Researcher: The target is an archaeal GCN5-related N-acetyltransferase: MGDGRMEIRKGKREDLQYLPSILMKAYKGLEEYGEEDINKARKYIEDLYEEDPECFFVAEENGEIAGFIFCNRFWYSKFEHSQVGAIHEIVVLPSHRHEGIGKMLIEKAMEKLKPSKIELWVGEKNENAIKFYENLGFKRKEKAGKWVRMIYIA

The starting nanobody, numbered sequentially along its chain, is: QVQLQESGGGLVQAGDSLRLSCTTSGSTRGIYEMGWFRQAPGEEREFGASIYGPFLTEYADSVKGRFTISRDNAKNTVYLQMNSLKAEDTAVYYCAARKWSGTRKEDEYTYWGQGTQVTVSS

Modelled complex:
């Protein structure tokens, strides 16, 4: 029986080659928060991976990556003055939104980051993402440039 | 210990571009922010640019729009791309790092390179 179900799995280094185009597609309409160039997107993704390779997950359906998340279990937050879990990037392809994939990805990352406080940065104009994080219990905090810091404390 | 090594300085003319590099080595785990500072002769060292985490950048007003800080973690390197250089950009440029080592008093730039000279002739 074929598997048409979405699954969240640990990401692998081999997955990185597919992510730059997904990142750019996900930031259509929000390009000021994304990468404008495929080569820069590739380097950004490689940098995220190198920070904590064990905190990288992909959403996969029928062998195709529909979304991904990069986090870091050992991030120092200068705003919290402590070590926190950081979610550095979470992306879902526009064609796969409203399927609960974002929630599945972030819940997987939060499971890995527990019991730490969890910090993320979101574009100030990305109202949908901000509302999404607020519904998960994140609170708005500092603003830095075009970004808003949000923190989750259990 | 963290070691910082700047490179890429030199003599250029007004309007030119130059890219500085800062390579980190040693115990780099825990570095959460990298910065570029500069010091003109007879002046105090001043903030130029910084990058916190993977993408949060800040710039002094005097360089905003002309300078860009970026990083390459695989190479343990931070760059300062300097475009449209002016005579007032003449300075020694220093790379600096903030690193957390498990204590609360790690909010200051603790590690510094020896600097690289940038001279912009008018």

Modeller: All structures and binding effects here are computed; none are measured.

Researcher: The first step swaps the binder's Y to R at position 52, G to N at 53, P to W at 54 and R to S at 104. Does it bind less well than the start?

Modeller: Yes, far less well in the prediction, with no reliable pose. The binder's Y52, in CDR2, hydrogen bonds to the target's W75 and E119, and its R104, in CDR3, to the backbone of the target's H81. Both are replaced, but four simultaneous swaps leave the cause open.

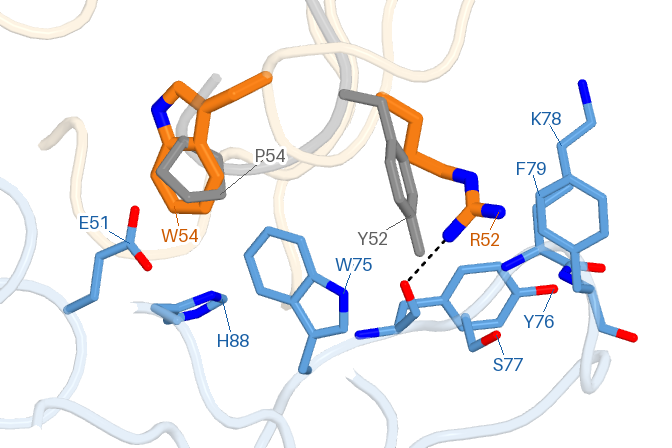
Y to R at 52 and P to W at 54 near the target's W75, K78 and H88, with old side chains gray, new ones orange and target residues blue. Dashes in these pictures mark polar contacts in a single prediction; only those that persist from model to model count as bonds in the text.

Researcher: Would Y to M at 32, G to W at 53, P to V at 54 and L to W at 56 compromise the hold?

Modeller: Likely, and severely; no dependable pose emerges. The binder loses its CDR1 ring against the target's W75, Y76 and K78, and two new tryptophans may crowd CDR2. The starting design remains the running best.

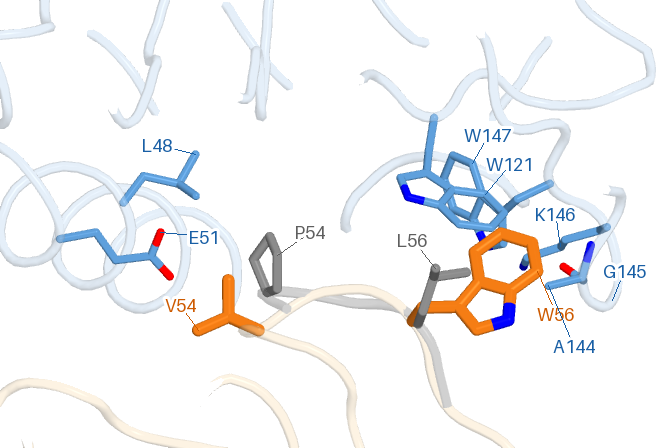
L to W at 56 and P to V at 54, overlaid on the earlier pose near the target's L48, W121 and W147.

Researcher: Does P to W at 54 alone enhance binding?

Modeller: Yes, it is predicted to, and it becomes the running best. Proline rests against the target's L48 and H88; tryptophan keeps both and reaches Y44 and W75. Its broad ring probably fills this largely aromatic patch better.

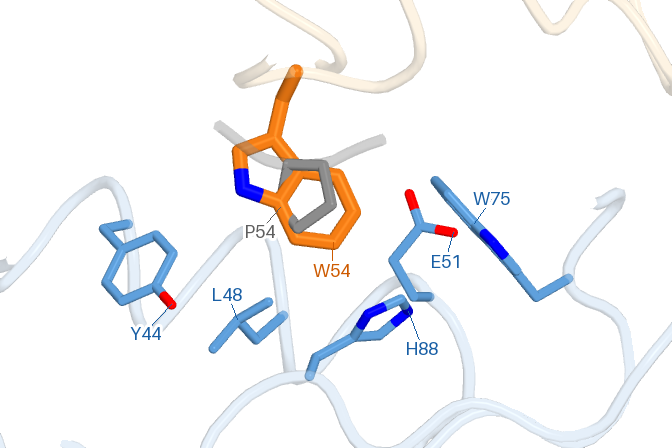
P to W at 54 among the target's Y44, L48, W75 and H88.

Researcher: If built, would Y to V at 52 beat the running best?

Modeller: Probably not; it would fall far short. Tyrosine lies against the target's W75, K78 and F79 and hydrogen bonds to K78's backbone. Valine only grazes K78, apparently too short to span that surface.

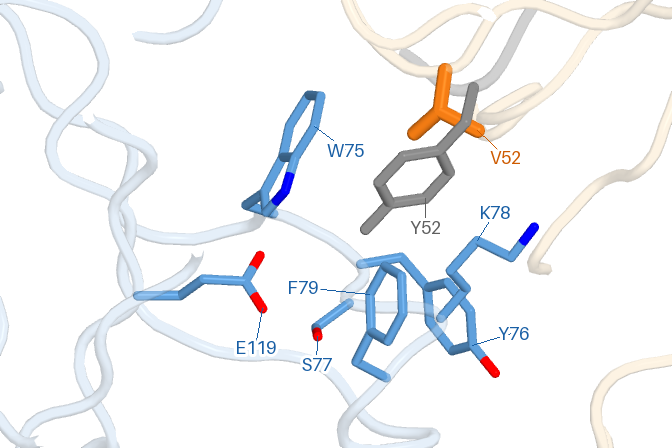
Y to V at 52 beside the target's W75, K78 and F79.

Researcher: Would Y to R at 32 bind weaker or stronger?

Modeller: Weaker, most likely. Arginine forms a salt bridge with the target's E51 and leans on W75, but gives up tyrosine's packing on Y76 and K78. The pose shifts, and the binder's D72 loses its salt bridge to the target's K43. The new charge pair seems insufficient compensation.

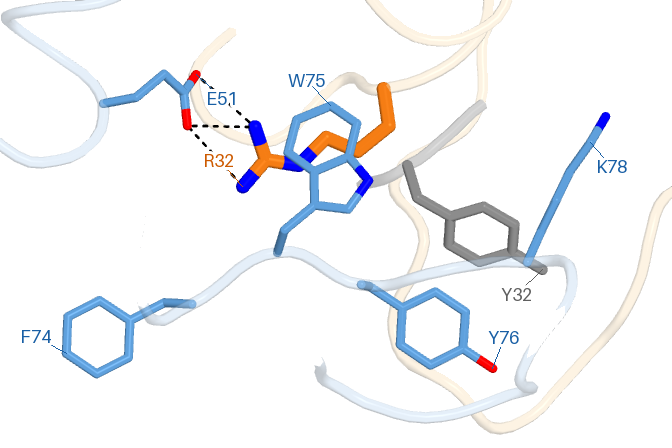
Y to R at 32 near the target's E51, W75 and Y76.

Researcher: Explain whether G to N at 53, F to K at 55, L to V at 56 and T to R at 103 together gain or lose affinity.

Modeller: They gain a great deal of predicted affinity, and all four carry forward. Where glycine skims the target's W75, asparagine packs against it and hydrogen bonds to H88. The binder's K55 gives up the target's W121 but adds a backbone hydrogen bond to W147. Valine covers both tryptophans as leucine does, and position 103 stays without a lasting contact. In CDR1, R29 and G30 gain hydrogen bonds to the target's E51, though the binder's Y52 and D72 each lose a polar link. No single swap can be credited.

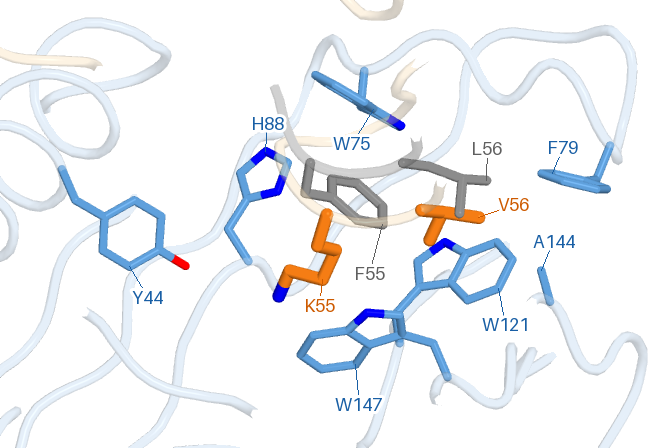
F to K at 55 and L to V at 56 near the target's W121 and W147.

Researcher: Does Y to F at 32 with Y to G at 52 bind less well than the running best?

Modeller: Yes, predicted binding is far worse, with no trustworthy pose. Position 32 loses only a hydroxyl, whereas 52 loses the whole side chain that contacts the target's W75, K78, F79, E119 and W121. That makes glycine the likelier cause.

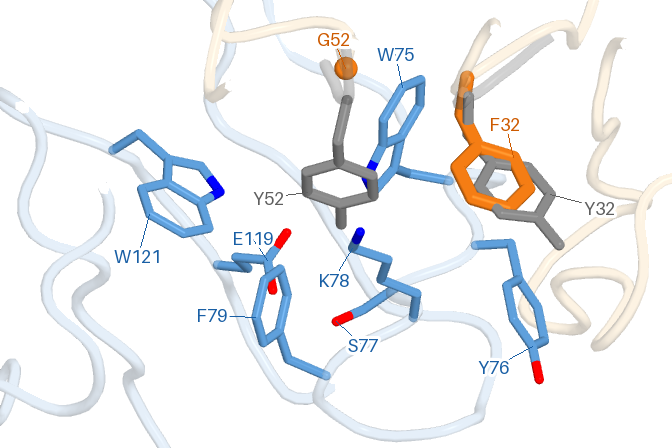
Y to G at 52 and Y to F at 32, overlaid on the earlier pose near the target's W75, F79 and E119.

Researcher: Would G to L at 30, Y to E at 52, W to Y at 54 and D to Y at 107 compromise the hold?

Modeller: Very likely, and badly; the model finds no convincing pose. Glutamate at 52 would bring negative charge near the target's E119, and the smaller ring at 54 may cover less surface. The binder's D107 also stops offering its carboxylate to the target's Y76 and H81. These effects cannot be separated.

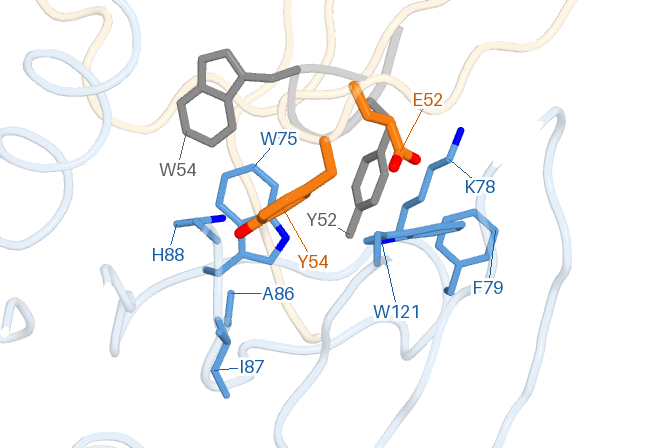
Y to E at 52 and W to Y at 54, overlaid on the earlier pose near the target's W75, H88 and W121.

Researcher: Does G to I at 30 with Y to F at 32 enhance binding?

Modeller: No, predicted binding drops sharply. Phenylalanine keeps tyrosine's packing on the target's W75 and Y76. Isoleucine, however, loses glycine's backbone hydrogen bond to the target's E51, and the binder's R29 no longer rests on that residue. A bulky side chain at 30 may disturb the loop.

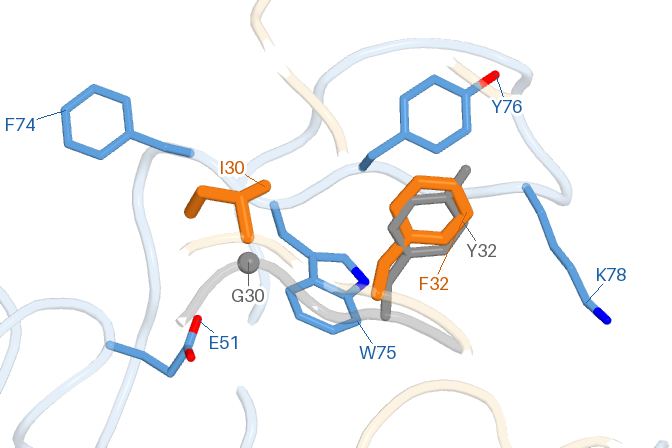
G to I at 30 and Y to F at 32 near the target's E51, W75 and Y76.

Researcher: If built, would K to F at 55 with T to D at 110 beat the running best?

Modeller: Probably not; they'd be about even, so neither is kept. Phenylalanine trades the backbone hydrogen bond to the target's W147 for packing on W121. Position 110 makes no stable contact either way, and the binder's N73 loses its hydrogen bond to the target's D47 without evident cost.

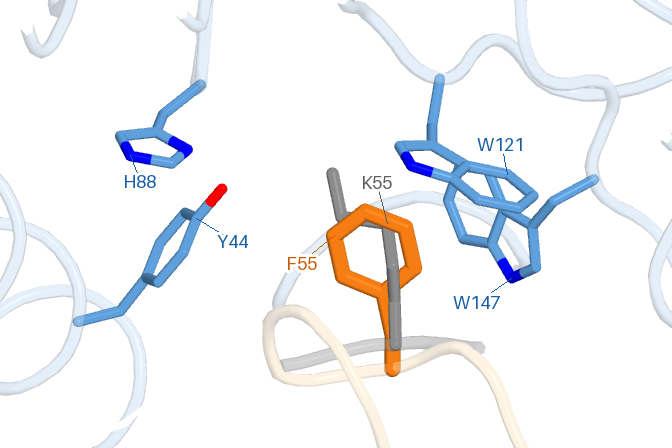
K to F at 55 near the target's W121 and W147.

Researcher: Would Y to R at 32 with V to I at 56 bind weaker or stronger?

Modeller: Much weaker, most likely. Isoleucine keeps valine's contacts, but arginine again leaves the target's Y76 and pairs with E51. The binder's R29 and G30 lose their grip on that glutamate, so arginine may be displacing them.

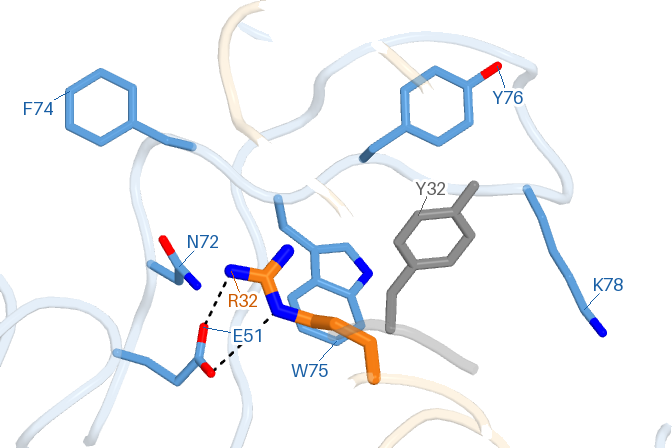
Y to R at 32 near the target's E51, W75 and Y76.

Researcher: Explain whether R to N at 29 gains or loses affinity.

Modeller: It loses much of its predicted affinity. Arginine lies along the target's E51 and hydrogen bonds to its backbone; asparagine makes no lasting contact, probably for lack of reach. The binder's N73 also loses its bond to the target's D47.

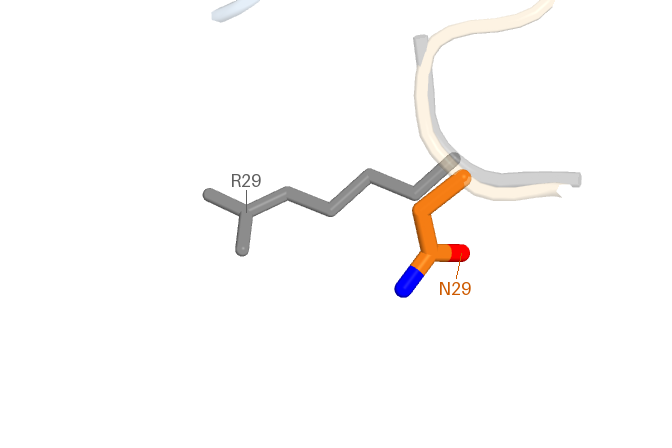
R to N at 29, with the old binder overlaid on the new pose and no target residue close enough to draw.

Researcher: Does Y to G at 52 with V to P at 56 bind less well?

Modeller: Yes, far less well by prediction, without a credible pose. The tyrosine's contacts are removed again, and proline may distort CDR2 where valine meets the target's W121 and W147.

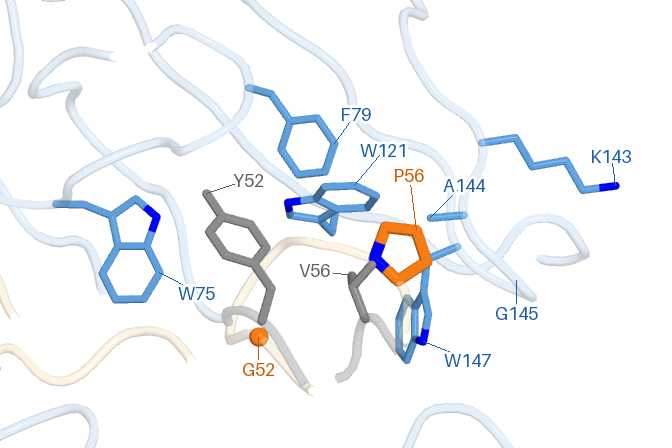
Y to G at 52 and V to P at 56, overlaid on the earlier pose near the target's W75, W121 and W147.

Researcher: Would K to F at 55 alone compromise the hold?

Modeller: Unlikely; the hold probably stays the same, and lysine remains. The backbone hydrogen bond goes, but both side chains lie against the target's W147, which seems to suffice. Lysine therefore probably does not explain the earlier four-swap gain.

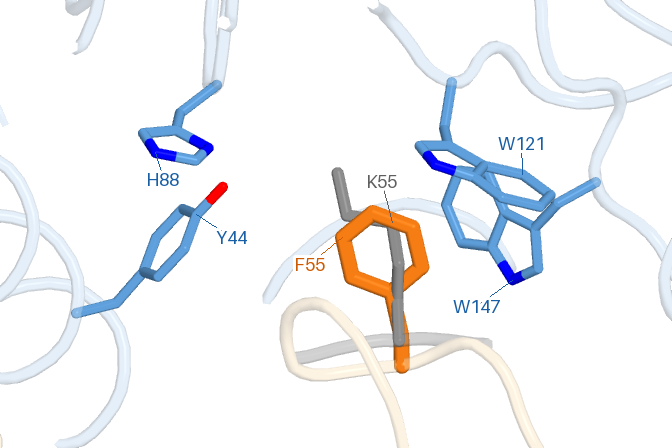
K to F at 55 beside the target's Y44 and W147.

Researcher: Does T to R at 28 with D to T at 107 enhance binding?

Modeller: Yes, in the prediction, making this the running best. Threonine at 28 only brushes the target's E51, while arginine reaches D47 for a salt bridge, despite the positive K43 nearby. The binder's T107 still packs on the target's Y76 but loses aspartate's hydrogen bonds to Y76 and H81. The salt bridge plausibly helps, though neither swap appears alone.

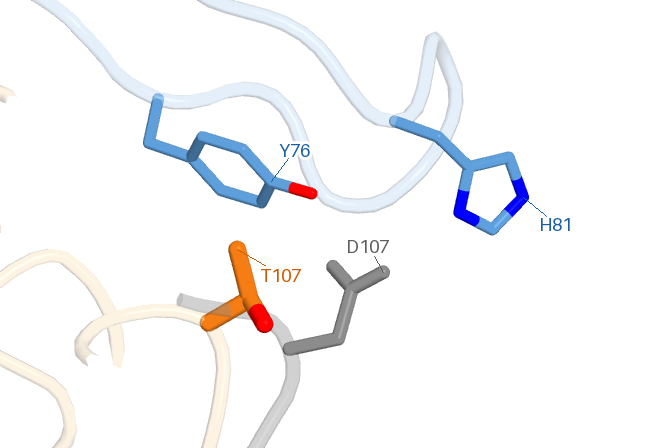
D to T at 107 near the target's Y76 and H81.

Researcher: If built, would R to Y at 28 with G to A at 30 beat the running best?

Modeller: Probably not; it would fall short. Alanine preserves the backbone hydrogen bond to the target's E51, but tyrosine gives up the D47 salt bridge and merely grazes E51. Hydrogen bonds elsewhere are both gained and lost, so the missing charge pair is a plausible cause.

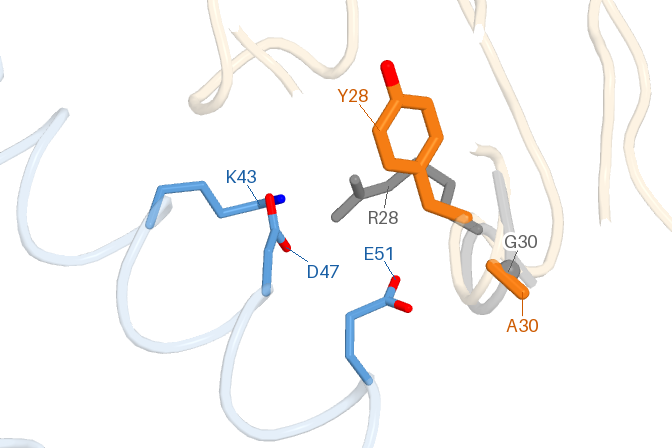
R to Y at 28 and G to A at 30 near the target's K43, D47 and E51.

Researcher: Would Y to P at 52 with N to S at 53 bind weaker or stronger?

Modeller: Far weaker, most likely, with no reliable pose. Proline cannot supply tyrosine's aromatic face or hydroxyl, and serine may be too short for asparagine's bond to the target's H88.

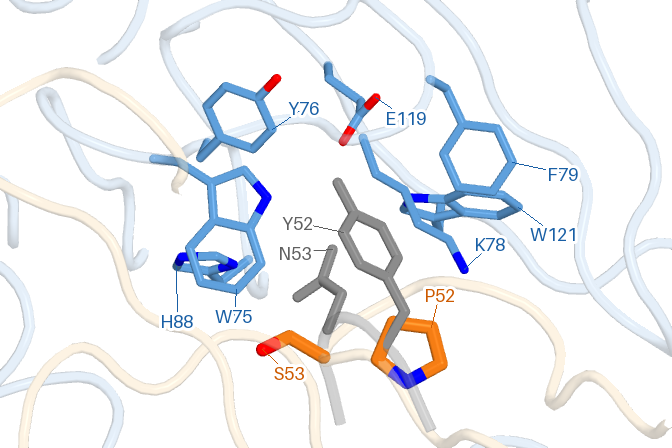
Y to P at 52 and N to S at 53, overlaid on the earlier pose near the target's W75, H88 and E119.

Researcher: Which design is best overall?

Modeller: The one combining R28, N53, W54, K55, V56, R103 and T107, with a confidently modelled interface and far better predicted binding than the start: QVQLQESGGGLVQAGDSLRLSCTTSGSRRGIYEMGWFRQAPGEEREFGASIYNWKVTEYADSVKGRFTISRDNAKNTVYLQMNSLKAEDTAVYYCAARKWSGRRKETEYTYWGQGTQVTVSS

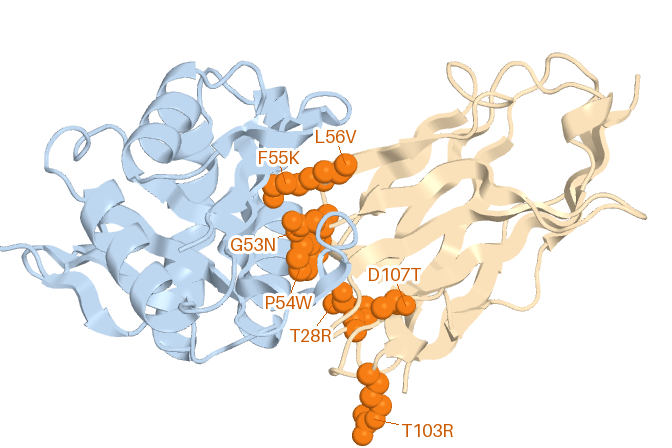
The final complex, with the target pale blue, the binder pale orange and side chains that differ from the start as orange spheres.

Researcher: What does this target want from a binder?

Modeller: The predictions favor aromatic side chains around the target's W75: the binder's Y52, which also hydrogen bonds to E119, W54 in the patch formed by Y44, L48 and H88, and a ring at 32 against Y76. Nearby, the binder's N53 bonds to the target's H88, its E33 and E58 pair with K78, and its W100 covers Y76 and Q83, though these contributions are not isolated.

Along the target's helix bearing D47 and E51, the predictions favor arginine at binder position 29, probably also at 28, and glycine at 30. Position 55 accepts lysine or phenylalanine against the target's W147. They argue against replacing the binder's Y52, shortening R29, putting arginine at 32 and, less certainly, adding bulk at 30.